Client: The target is the enamine deaminase RidA (YjgF/YER057c/UK114 family) from Alphaproteobacteria.

Target sequence: MIRHHLKSADAQGLSAVRSSSIAVVNGTAHMTVIPPLPIRHDQTAAEQAAAIFQEIERRLESVGSSKSRIAHITIWLSHLMYFQEVTEVWNEWVDPANPPVRACAQVNLANKNLKVEMIVVADAS

Starting minibinder: SEDEKNNNLVGKALALMVRLTKNSPKGKEAFRKTKPAVSDAADDPSVSMKKILKIVLKGLPKVIEAVKND

Consultant: Every structure and binding effect here is computed, not measured.

Client: Is it true that the binder mutation K22E would leave binding unaffected?

Consultant: No, predicted binding drops. K22, in binder helix 1, forms a salt bridge with target E92. Glutamate would probably repel that partner, though the variant cannot be placed reliably. The starting design remains the reference, our best so far.

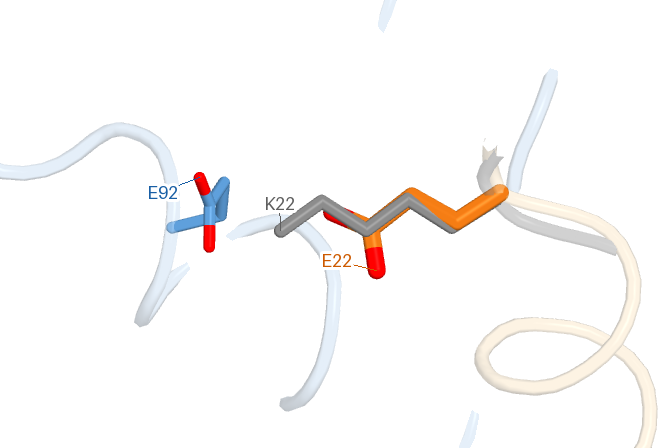
K22E laid onto the earlier design's pose near target E92, with the old side chain gray, the new one orange and target residues blue. The close-ups each come from a single predicted structure, whose polar contacts are dashed; the discussion ignores those that don't recur across predictions.

Client: Would swapping the reference for M49Y improve our hit?

Consultant: No, it is predicted to be a lateral change. M49, in binder helix 3, rests against target H79 and M81, whereas tyrosine only grazes H79. The methionine's contacts seem to matter little, and the reference stays.

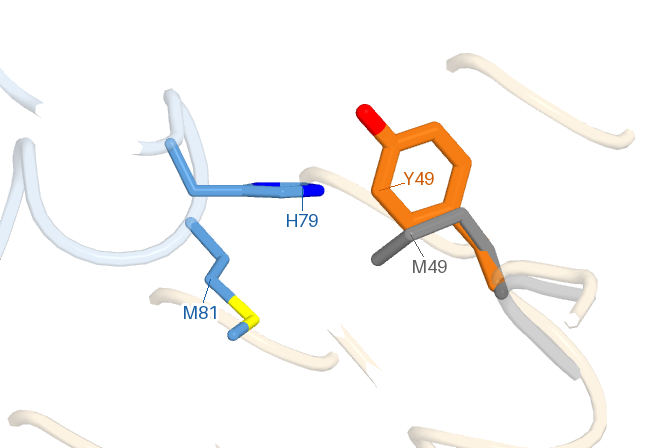
M49Y beside target H79 and M81.

Client: Is N7L worth pursuing for binding?

Consultant: Yes, it is predicted to bind far better. In helix 1, the binder's N7 hardly reaches target H79, L80 and M81. Leucine settles against L80 and M81, plausibly burying their nonpolar surface, although binder M49 loses its contact with M81. N7L joins the reference.

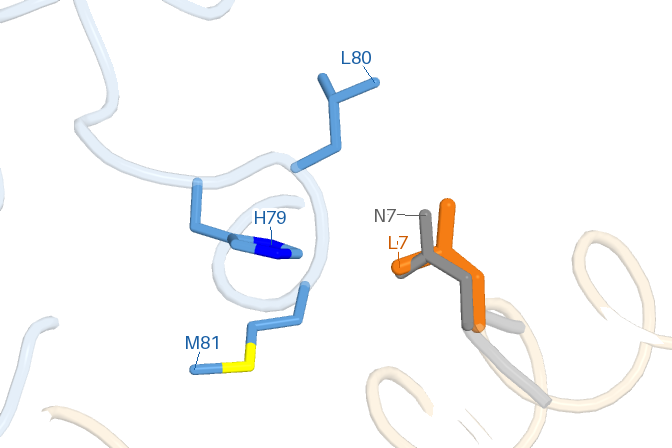
N7L beside target H79, L80 and M81.

Client: Would R32M leave binding unaffected?

Consultant: Yes, essentially, in the prediction. R32, in binder helix 2, touches target D42 and pairs with E47, but sits near the target's positive R40. Methionine only brushes D42, so losing attraction and repulsion together may even out. We keep R32.

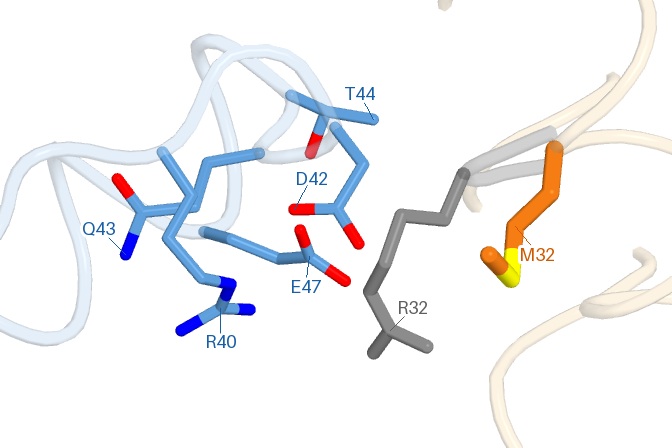
R32M with target R40, D42, Q43, T44 and E47.

Client: Would V18T be an improvement on the reference?

Consultant: No, it is a predicted setback. The binder's V18, in helix 1, lies against target E85 and E88. Threonine meets target A46 instead, and neighboring contacts shift. Its hydroxyl may be less suited to covering the glutamates' carbon stems, so V18 stays.

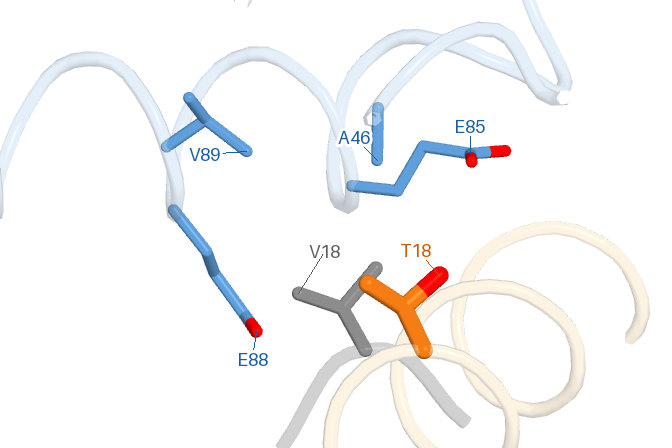
V18T with target A46, E85, E88 and V89.

Client: Is K22M worth pursuing?

Consultant: No, its predicted binding is worse. Methionine still touches target E92 but cannot form lysine's salt bridge. Together with K22E, this suggests that the positive charge is what counts here.

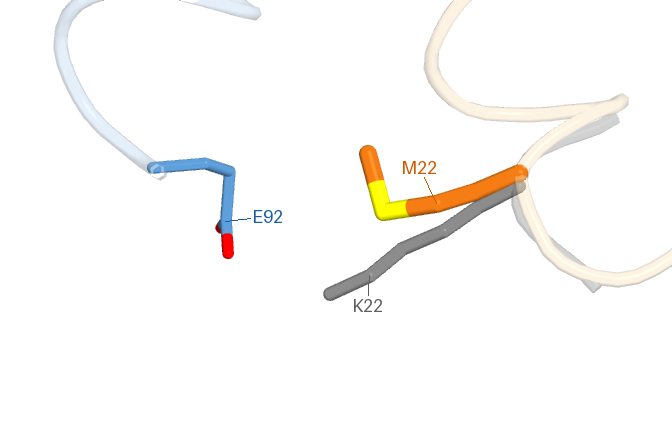
K22M beside target E92.

Client: Is it true that L7A would make no difference to binding?

Consultant: No, computed binding falls sharply. There is no trustworthy placement for this variant, but alanine is presumably too short to replace leucine against target L80 and M81.

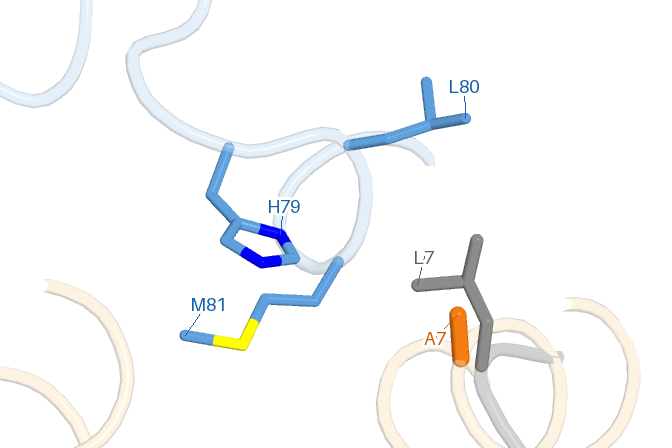
L7A with target H79, L80 and M81.

Client: Would switching to G11M improve our hit?

Consultant: No, the prediction is a setback. G11, in binder helix 1, makes only glancing contact with target M81, Q84 and E85. Methionine presses against target L80, M81, F83 and Q84, while binder N8 loses its hydrogen bond to Q84. Despite the added contact, the bulk may disturb how the helix sits.

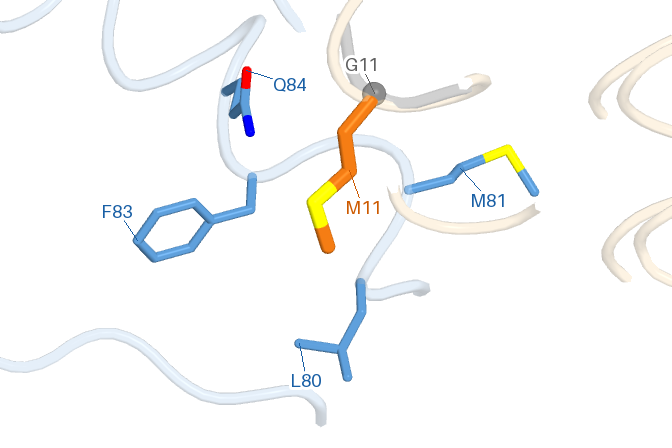
G11M with target L80, M81, F83 and Q84.

Client: Is the L7Y variant worth following up?

Consultant: No, it is expected to bind far worse. Tyrosine keeps leucine's contact with target L80 but not with M81, and binder P36 loses contact with target H41. The larger, rigid ring probably fits this patch poorly.

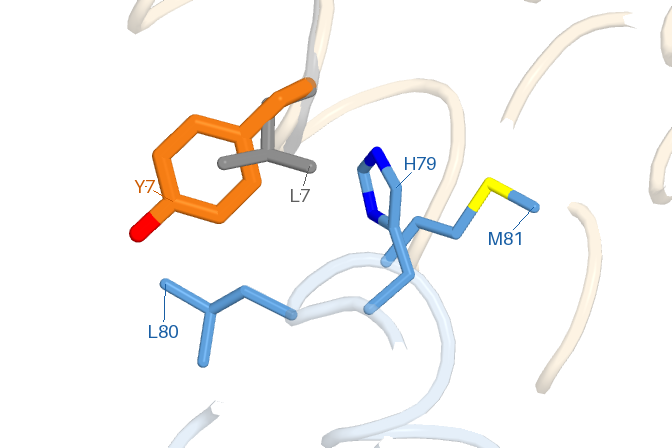
L7Y beside target H79, L80 and M81.

Client: Would binding be unaffected by L7S?

Consultant: No, modelled binding drops. Small, polar serine only skims target H79, L80 and M81, and the hydrogen bond from binder N8 to target Q84 disappears. Leucine's nonpolar fit again seems to matter, though the contacts don't explain why serine costs less than alanine.

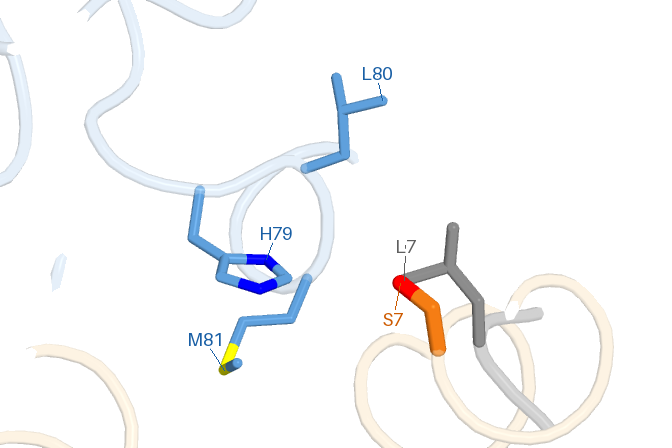
L7S near target H79, L80 and M81.

Client: Would replacing the reference with G11L help?

Consultant: No, it is a large predicted setback. Glycine lies just within reach of the target, and the leucine variant yields no dependable bound arrangement. With G11M, this suggests there is little room for bulk, so G11 stays.

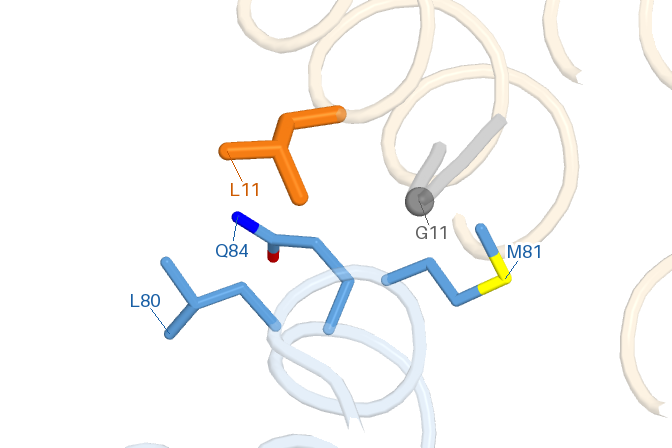
G11L with target L80, M81 and Q84.

Client: Is P36A worth pursuing for binding?

Consultant: Yes, it is predicted to bind better. P36, in binder helix 2, leans on target H41 and D42, while alanine makes a backbone hydrogen bond to H41. Removing proline may let the helix settle more favorably, although contacts along helix 1 also shift. The reference now carries N7L+P36A.

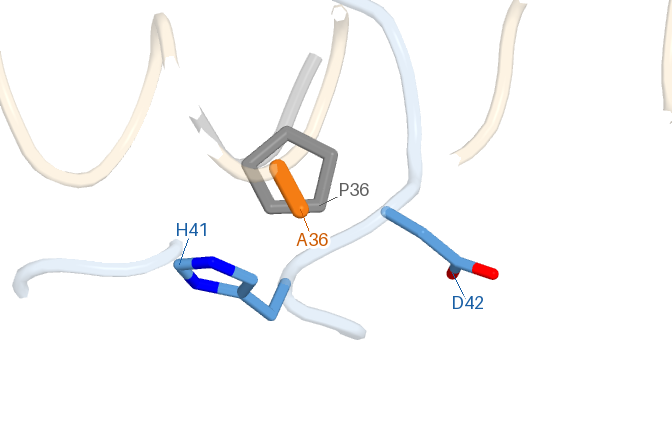
P36A beside target H41 and D42.

Client: Is it true that A15H would leave binding as it is?

Consultant: No, predicted binding drops steeply. The binder's A15, in helix 1, sits against target Q84 and E85. Histidine keeps those contacts and adds a hydrogen bond to target E88, so the contacts don't explain the loss. Crowding or the cost of burying a polar ring is possible. We keep A15.

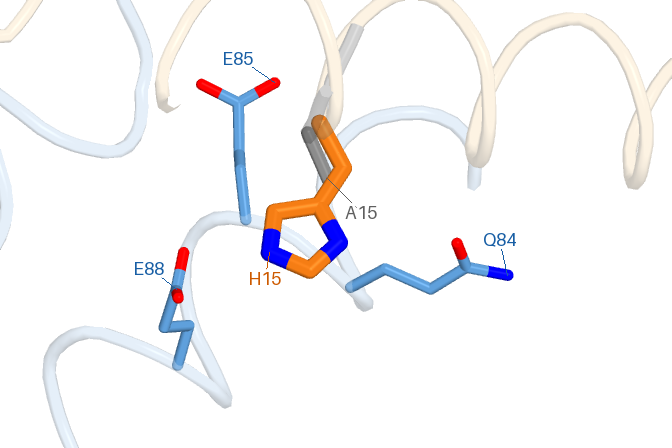
A15H with target Q84, E85 and E88.

Client: Would swapping the reference for K35E improve our hit?

Consultant: Yes, this step is a large predicted improvement. K35, in binder helix 2, touches target T44 and hydrogen-bonds to the backbone of D42. Glutamate fits against target T44 and Y82, hydrogen-bonds to the backbone of A45 and forms a salt bridge with K115. Complementing that lysine probably helps outweigh the like charge of nearby target E85. Binder N8 also regains its bond to target Q84. K35E is carried forward.

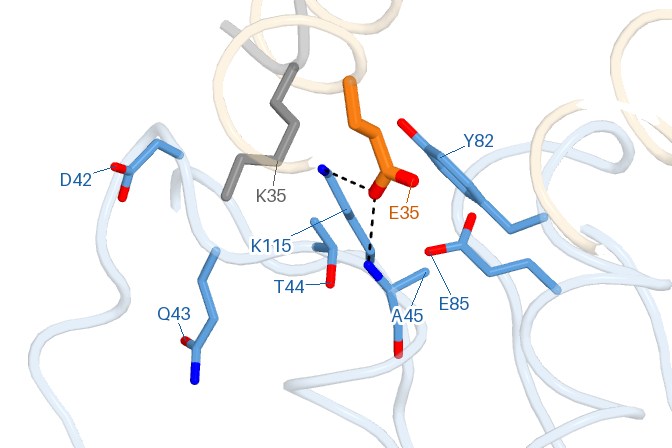
K35E among target D42, T44, A45, Y82, E85 and K115.

Client: Is S39L worth taking further?

Consultant: No, its computed binding is far worse. S39, in binder helix 2, hydrogen-bonds to target Y82 and K115. Leucine has no hydroxyl for those bonds and scarcely reaches Y82. This spot appears to suit a small polar side chain, so S39 stays.

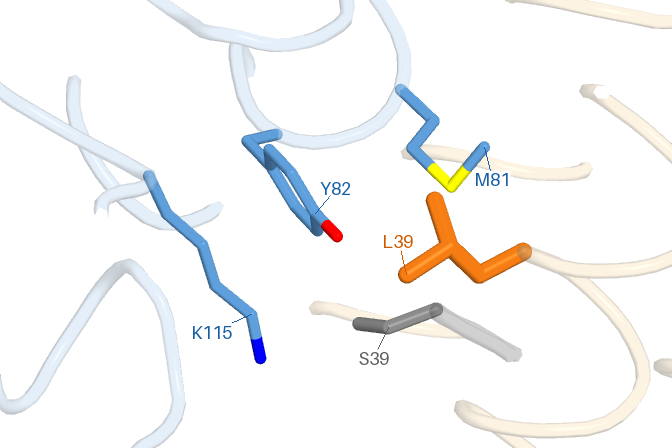
S39L with target M81, Y82 and K115.

Client: Would R32K leave binding unaffected?

Consultant: Yes, predicted binding is essentially unchanged. Like arginine, lysine touches target D42, T44 and E47, pairs with E47 and lies near R40. An added salt bridge to D42 brings no clear benefit, and the reference stands.

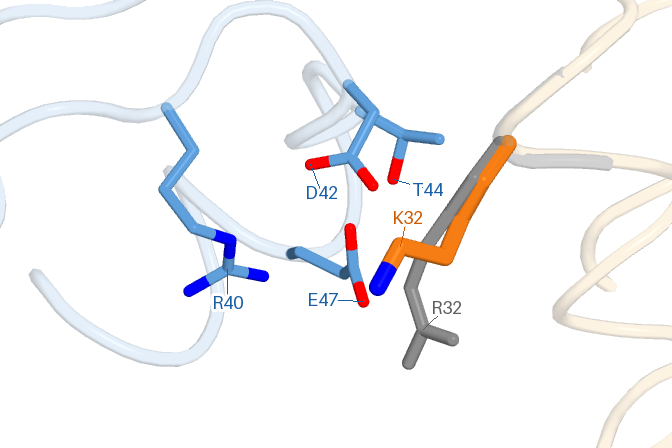
R32K with target R40, D42, T44 and E47.

Client: Which design is best overall?

Consultant: The one carrying N7L+P36A+K35E. It is predicted to bind far better than the start, and its interface is modelled with confidence.

Final sequence: SEDEKNLNLVGKALALMVRLTKNSPKGKEAFRKTEAAVSDAADDPSVSMKKILKIVLKGLPKVIEAVKND

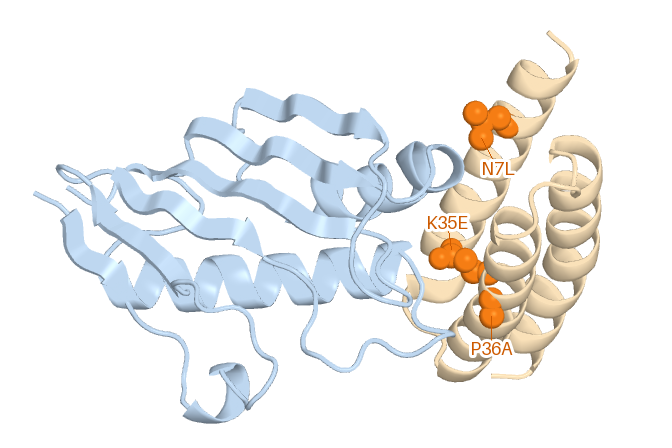
The whole final complex, with the target pale blue, the binder pale orange and the side chains that differ from the start as orange spheres.

Client: What does this target want from a binder?

Consultant: On binder helix 1, the predictions favor leucine at position 7 against target L80 and M81, with binder V10 and L14, and V38 and A42 from helix 2, also surrounding M81. They favor glycine at 11, alanine at 15, valine at 18 and a positive charge at 22 facing target E92. Binder N8 bonds to target Q84 and binder R19 to target E88, but no step tests their importance directly.

On helix 2, they favor glutamate at 35 and serine at 39, both engaging target Y82 and K115, and alanine over proline at 36. Binder positions 32 and 49 tolerate the replacements tried.

The predictions argue against small, polar or aromatic replacements for binder L7, bulk at 11 or 15, threonine at 18, losing the positive charge at 22, and trading the hydroxyl at 39 for a larger nonpolar side chain.